The target is transcription elongation factor GreA from the Pseudomonas fluorescens group.

Target sequence: MTTIAITTRGEKRLKEELAHLKTITLPDIAEKLRTYNIESTEYKSIEEQQGFALGRINGIETTLSAASIIDPSKMSYLNRVTFGATVTVENIDTSEVHQYQIVGDVEADLKTGLIPSSSPLSRALIGKMEGDLAIVNSSDGDIELEILKIEYI

Starting nanobody, numbered sequentially along the chain: QVQLVESGGGLVQAGGSLRLSCAASGFTFSTRAMGWYRQAPGKEREFVAAINWNGRRTYYADSVKGRFTISRDNAKNTVYLQMNSLKPEDTAVYYCAVRYGGFGSGRGLYGYWGQGTQVTVSS

Predicted starting complex, target first:
């Protein structure tokens, strides 16, 4: 079980981040390391930044090598929620309307509505159709969401 | 396992009324949207009406608005189509489906279908 799903947009973002790390971040760190005394506090701080950057590069490369790339714009024939769907929901209790896209865990960003496919919210939405009720179980009680619209964009 | 059984069809004169029923089993009916579709001889199956999980949102094809009413009883796992002011153009086999079809045609947008019930409207 080594294949992970990410969207075409997520792949592009990861490749852009990888290029930035390799062509901007690492060279800048290398120049800074030449500037400070090897025993200084500043040098140790920069070494930690280098370790983080190298770890991130390895993480991105590992992710990209294992990825199954999904293009949601080619899935508009579907009438149910699956990976890559953009789903508009209404909270039954509050009447608030929210839009989420189900994406790979590595590309999730809750602030922009990109929810990880492994999340309880995504699991409750997957398989549903427009007009269905999805129930998200939580320790604070169930959240009831009506599916208003399903898009693949 | 999913089973949908339509009933209530028949022969009626233009201007008359019929009430169709669809009994559902084999799935959790109360959280699923439902729809009615119809197919006239030589034509593609077309959307008639849809209803969301709790019955508060309904949608109708333009050709039936004001004449047909979809409703549901979640305690009885049943969806209904009340058809008033029937016209010969309403003659078709009517199907219920586990499908919220507020976007028009149901072909290629399937859930499970019943066997259908014949409605014939004479002039």
């Amino acid at each position: 079980m080594t294949t992970i799903a990410i969207t075409t947009r997520g792949e592009k973002r990861l490749k852009e981040e990888l290029a930035h790390l390799k062509t901007i971040t690492l060279p800048d760190i290398a120049e800074k390391l030449r500037t400070y005394n090897i025993e200084s506090t500043e040098y140790k701080s920069i070494e930690e930044q280098q370790g983080f950057a190298l770890g991130r590069i390895n993480g991105i490369e590992t992710t990209l090598s294992a990825a199954s790339i999904i293009d949601p714009s080619k899935m508009s024939y579907l009438n149910r929620v699956t990976f890559g769907a953009t789903v508009t929901v209404e909270n039954i209790d509050t009447s608030e309307v929210h839009q989420y896209q189900i994406v790979g865990d590595v590309e999730a960003d809750l602030k922009t509505g990109l929810i990880p496919s492994s999340s309880p919210l995504s699991r409750a939405l997957i398989g549903k159709m427009e007009g269905d009720l999805a129930i998200v179980n939580s320790s604070d009680g169930d959240i009831e969401l009506e599916i208003l619209k399903i898009e693949y964009i | 396992q999913v089973q949908l059984v339509e009933s209530g069809g028949g022969l009626v004169q233009a201007g008359g009324s019929l009430r169709l029923s669809c009994a559902a089993s084999g799935f959790t009916f109360s959280t699923r949207a439902m729809g009615w579709y119809r197919q006239a001889p030589g034509k593609e199956r077309e959307f008639v009406a849809a209803i969301n999980w709790n019955g508060r949102r309904t949608y109708y094809a333009d050709s039936v608005k004001g004449r047909f009413t979809i409703s549901r009883d979640n305690a009885k796992n049943t969806v209904y189509l009340q058809m008033n002011s029937l016209k010969p153009e309403d003659t078709a086999v009517y199907y219920c489906a586990v499908r919220y079809g507020g976007f028009g045609s149901g072909r290629g947008l399937y859930g499970y279908w019943g066997q259908g019930t014949q409605v014939t409207v004479s002039s």

Every structure and every effect on binding described here comes from computation, not experiment.

Q: The starting nanobody is the first template, the best design so far. Its W53, in CDR2, rests against target I92, D132, L133 and E146 and hydrogen-bonds to G131 and E146. Is W53I likely to hurt the interaction?

A: Yes, predicted binding falls sharply, and no reliable pose emerges. Isoleucine probably cannot cover the surface that a broad aromatic ring does.

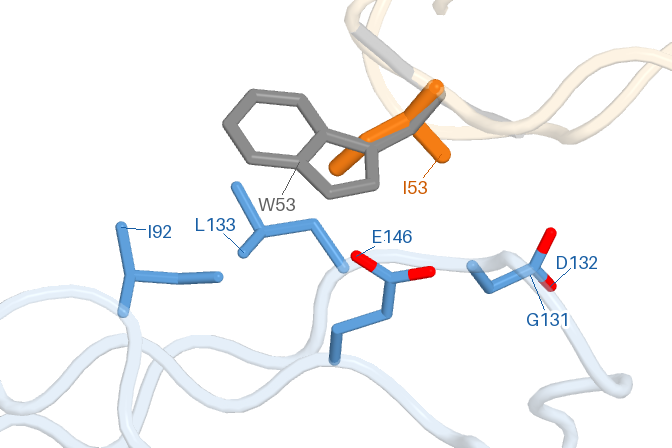
W53I overlaid on the template's pose, old side chain gray and new orange, with target I92, G131, D132, L133 and E146 in blue. Dashes in these pictures mark polar contacts in a single prediction; some don't hold up in repeat predictions, and the text doesn't count them.

Q: Binder N52 (CDR2) contacts target G131 and hydrogen-bonds to E146, while Y100 (CDR3) leans on target E130. How would binding shift with N52S and Y100A?

A: It would likely weaken greatly, with no dependable pose. Serine may be too short to reach E146, though this step cannot separate the edits.

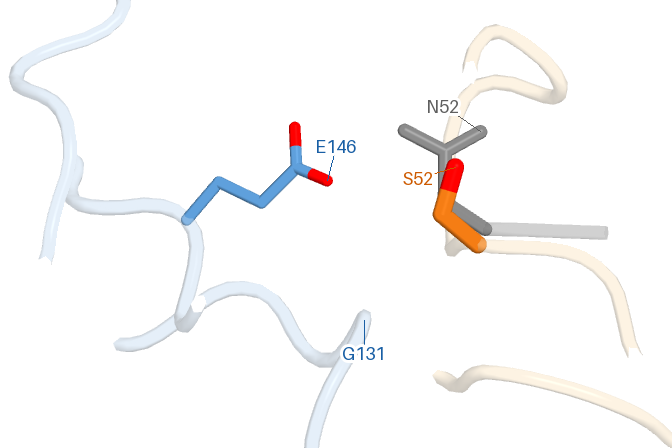
N52S with target G131 and E146.

Q: Binder T31 (CDR1) lies against target L133, their backbones hydrogen-bonded; binder Y110 (CDR3) has no steady contact. Do T31H and Y110L undermine what the template does well?

A: No, they are predicted to build on it, and both enter the template. H31 keeps the same hold on L133, and L110 grazes target N79. These contacts do not explain the gain.

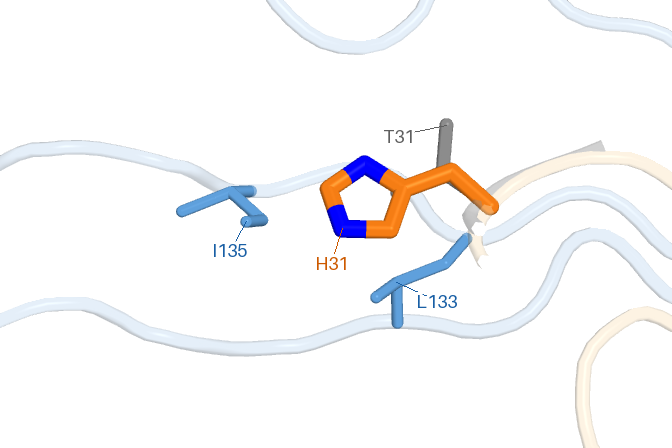
T31H with target L133 and I135.

Q: Binder N52 and W53 both hydrogen-bond to target E146. Do N52D and W53Y make the binder stick better?

A: No, modelled binding is far worse, and the pose is uncertain. Aspartate beside E146 plausibly brings charge repulsion, though tyrosine could contribute.

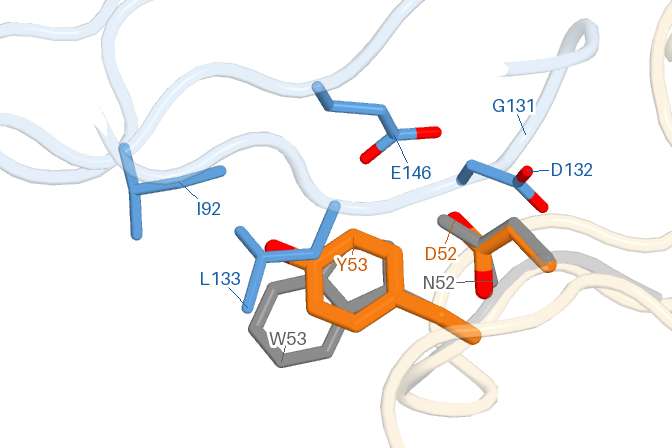
N52D and W53Y overlaid on the template's pose, with target I92, G131, D132, L133 and E146.

Q: Binder W53 covers the patch around target I92 and L133, while binder Y100 now lacks a steady partner. Say whether W53Y with Y100D raises binding.

A: It doesn't; predicted binding is about flat, so the template stays. Y53 keeps most of the packing and the G131 backbone bond but loses the E146 hydrogen bond, and D100 brushes target N79 and M129. Another aromatic ring seems tolerable here, casting suspicion on N52D in the previous step.

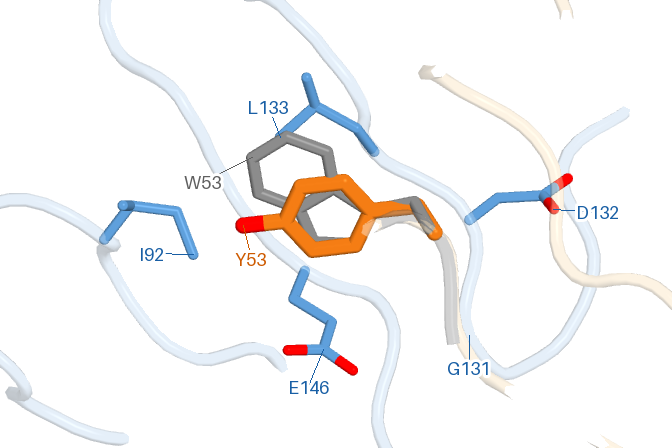
W53Y with target I92, G131, D132, L133 and E146.

Q: Binder A33 (CDR1) sits against target G131 and makes a backbone hydrogen bond to D132. Could you tell me whether A33Y is likely to hurt?

A: Yes, it likely hurts badly. The binder has no convincing placement, suggesting that there is too little room for a ring.

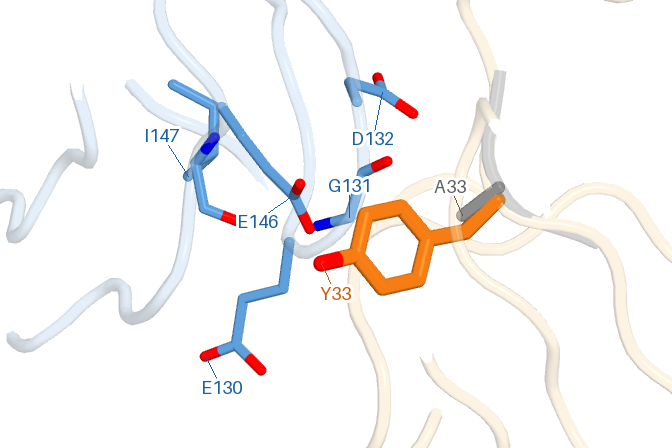
A33Y overlaid on the template's pose, with target E130, G131, D132, E146 and I147.

Q: Binder N52 bonds to target E146, and V98 (CDR3) just reaches target M129. How would binding shift with N52D and V98F?

A: It would probably weaken greatly, leaving the pose unresolved. N52D is again present, consistent with repulsion from E146.

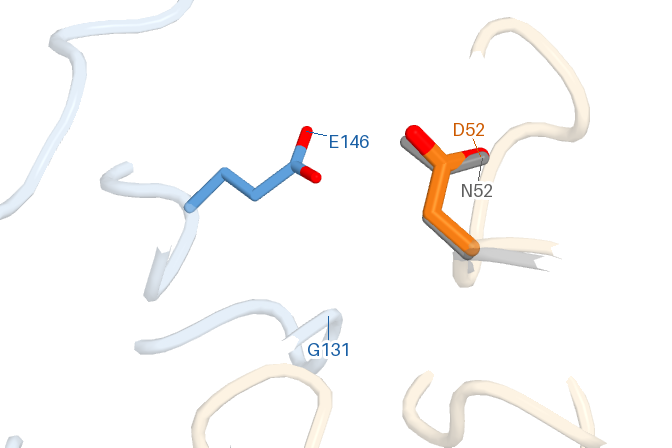
N52D overlaid on the template's pose, with target G131 and E146.

Q: Binder G108 (CDR3) makes no lasting target contact. Does G108I undermine the template?

A: No, it keeps pace in the prediction, but is not carried forward. I108 only skims target N79, probably too lightly to matter.

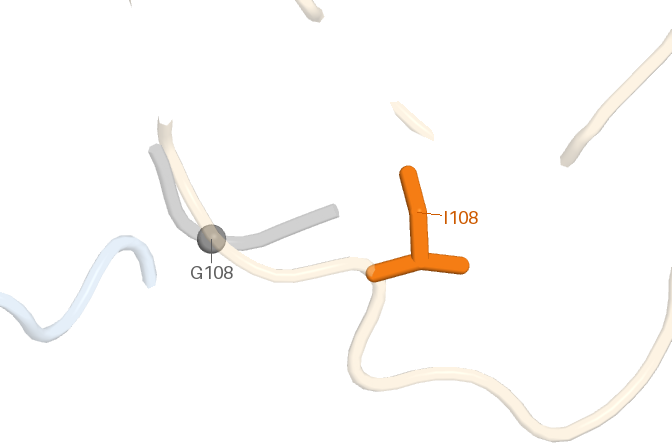
G108I, with the template overlaid on the new pose and no target residue near enough to draw.

Q: Binder R57 (CDR2) forms salt bridges with target E90 and E146, and binder L110 grazes target N79. Do R57V and L110R make the binder stick better?

A: No, computed binding is much worse, without a trustworthy pose. Valine cannot pair with those glutamates, a likely cause, although L110R may share the blame.

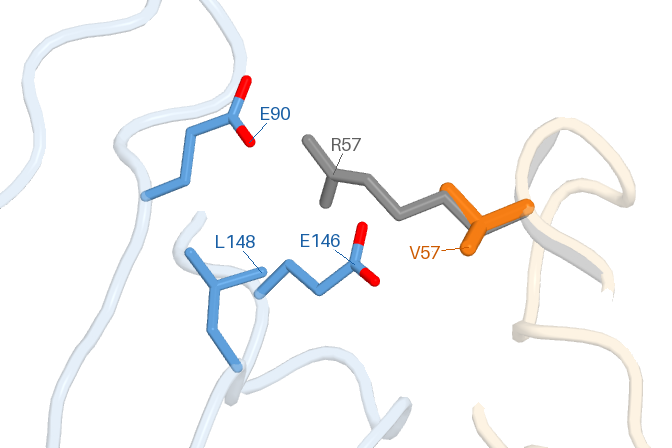
R57V overlaid on the template's pose, with target E90, E146 and L148.

Q: Binder N52 meets target G131 and E146, while binder L110 lightly touches target N79. Say whether N52Y with L110V raises binding.

A: It doesn't; it lowers predicted binding steeply, and no clear pose forms. Tyrosine may crowd the site. Every replacement of N52 has fared poorly, though always alongside another edit.

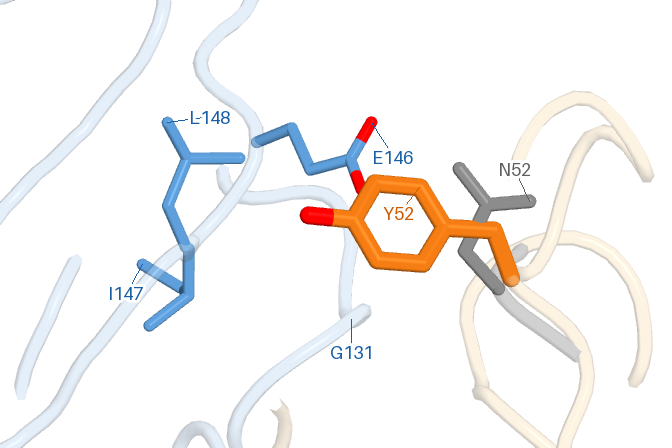
N52Y overlaid on the template's pose, with target G131, E146, I147 and L148.

Q: Binder R32 (CDR1) presses against target D132 and forms a salt bridge with it. Is R32L likely to hurt the interaction?

A: Yes, it likely hurts severely, and the binder cannot be placed reliably. Leucine may remove a polar partner for D132 while offering nothing in return.

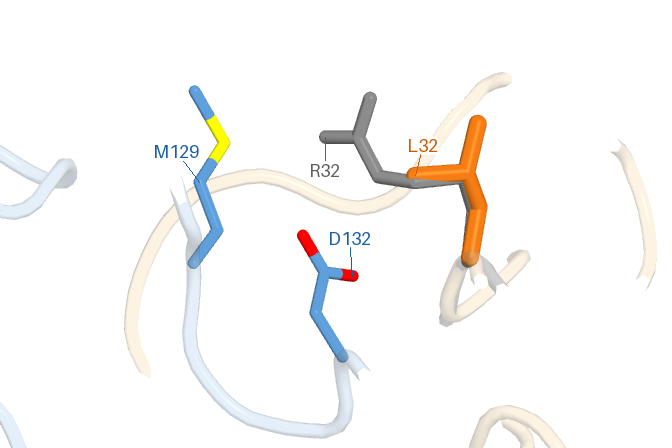
R32L with target M129 and D132.

Q: How would binding shift if that same partner of target D132 took on the edit R32E?

A: It would likely weaken greatly, again with no settled pose. Glutamate presumably turns attraction to D132 into repulsion.

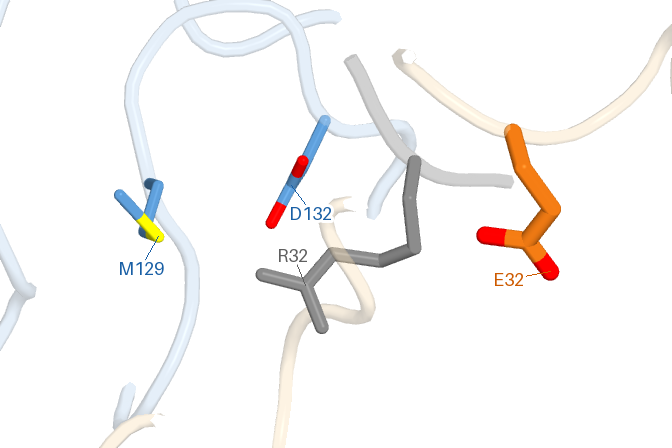
R32E with target M129 and D132.

Q: Binder V98 only brushes target M129, and binder Y100 has no stable contact. Do V98F and Y100D undermine the template?

A: No, they improve modelled binding, and both are kept. F98 still just grazes M129, and D100 lightly meets target N79 and M129. Such faint contacts leave the gain unexplained, and neither edit can be credited alone.

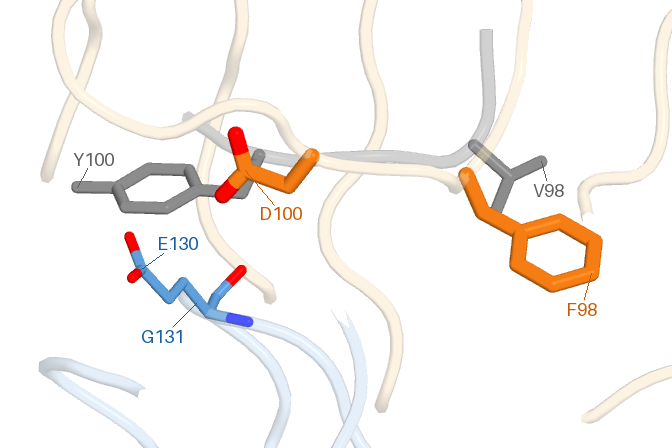
V98F and Y100D with target E130 and G131.

Q: Binder R32 still holds its salt bridge to target D132. In your view, does R32T make the binder stick better?

A: Yes, predicted binding improves, and R32T joins the template. T32 scarcely reaches target M129 and D132, but the pose shifts and CDR3 engages. F98 settles against M129, binder R99 hydrogen-bonds to the backbone of target E130, and D100 forms a salt bridge with target R80.

The arginine is therefore dispensable here, perhaps because a small polar residue lets the binder reseat. Leucine and glutamate were tried before F98 and D100 were in the template, so the difference may also reflect that background.

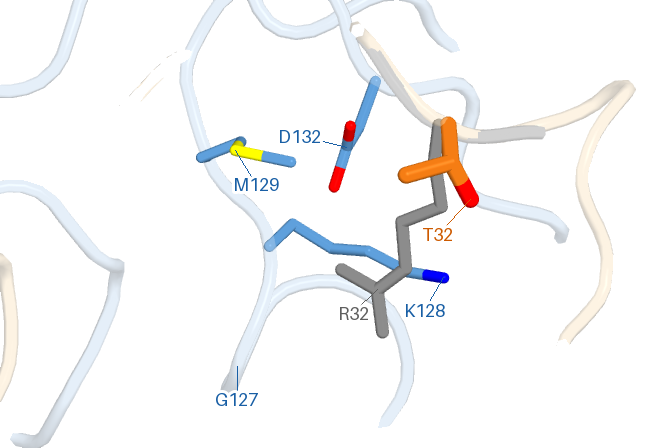
R32T with target G127, K128, M129 and D132.

Q: Binder D100 now pairs with target R80 and lies against M129. Say whether D100E raises binding.

A: It doesn't; expected binding drops. The pose moves, E100 merely skims target N79 and M129, and R99 loses its bond to the E130 backbone, although N52 gains packing against target E146. The charge is unchanged, so the extra length probably spoils the fit.

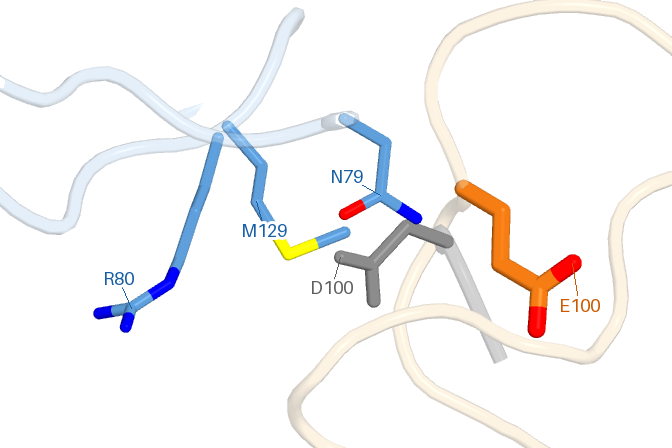
D100E with target N79, R80 and M129.

Q: Binder W53 covers its patch and bonds to target E146, while binder D100 bridges to target R80. Are W53F and D100I likely to hurt?

A: Yes, they likely do. F53 retains the packing and backbone bond but not the E146 hydrogen bond, and I100 only brushes target N79. The pose shifts, costing F98 its packing and R99 its bond to the E130 backbone. Either edit could be responsible.

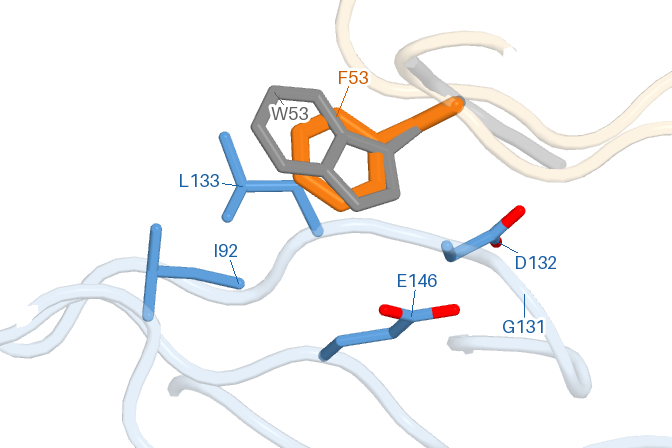
W53F with target I92, G131, D132, L133 and E146.

Q: Binder H31 rests on target L133 and I135, and binder D100 engages target R80 and M129. How would binding shift with H31F and D100T?

A: It would probably weaken greatly. F31 preserves histidine's contacts and N52 gains packing against target E146, but T100 loses R80 and hardly meets M129. The missing salt bridge is the likelier cause, though the step does not isolate it.

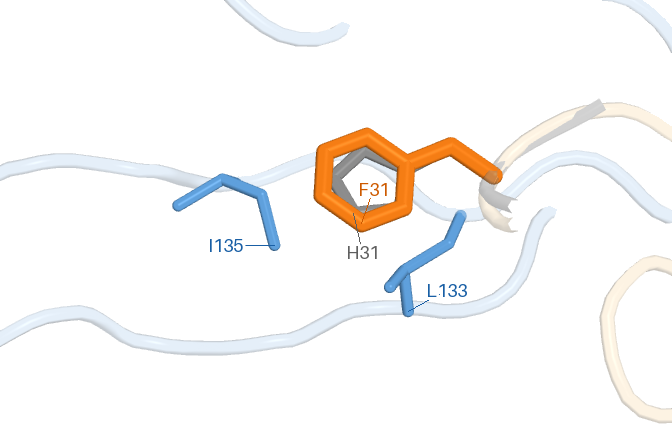
H31F with target L133 and I135.

The best design carries T31H, R32T, V98F, Y100D and Y110L. It has a confidently modelled interface and is predicted to bind far better than the start.

Final sequence: QVQLVESGGGLVQAGGSLRLSCAASGFTFSHTAMGWYRQAPGKEREFVAAINWNGRRTYYADSVKGRFTISRDNAKNTVYLQMNSLKPEDTAVYYCAFRDGGFGSGRGLLGYWGQGTQVTVSS

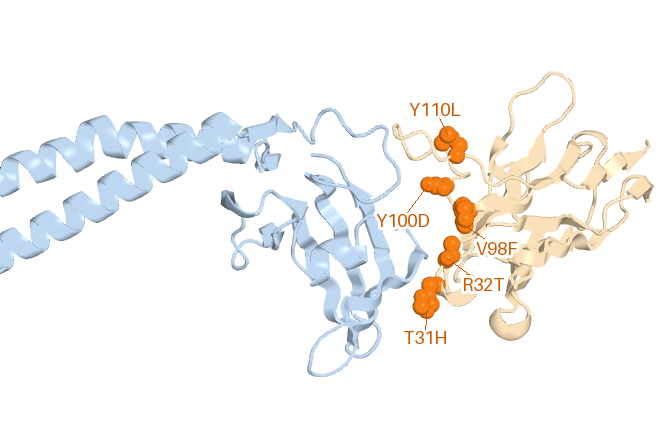
The final complex, target pale blue and binder pale orange, with side chains that differ from the start as orange spheres.

The predictions favor a binder that fits closely along target G131 to L133. Binder H31 pairs with the backbone of L133, a small A33 sits against G131, and an aromatic residue at 53 covers target I92 and L133, with tryptophan adding a hydrogen bond to E146. Target E146 appears to suit a neutral hydrogen-bond donor, N52, and shares a positive partner, R57, with target E90.

They also favor threonine at binder 32 together with an engaged CDR3: F98 against target M129, R99 paired with target E130, and a short acidic D100 facing target R80. They argue against bulk at 33, losing the ring at 53, and leucine or glutamate at 32, at least in the earlier template. They also disfavor lengthening D100 and, on evidence from paired edits only, neutralizing it or replacing N52 or R57.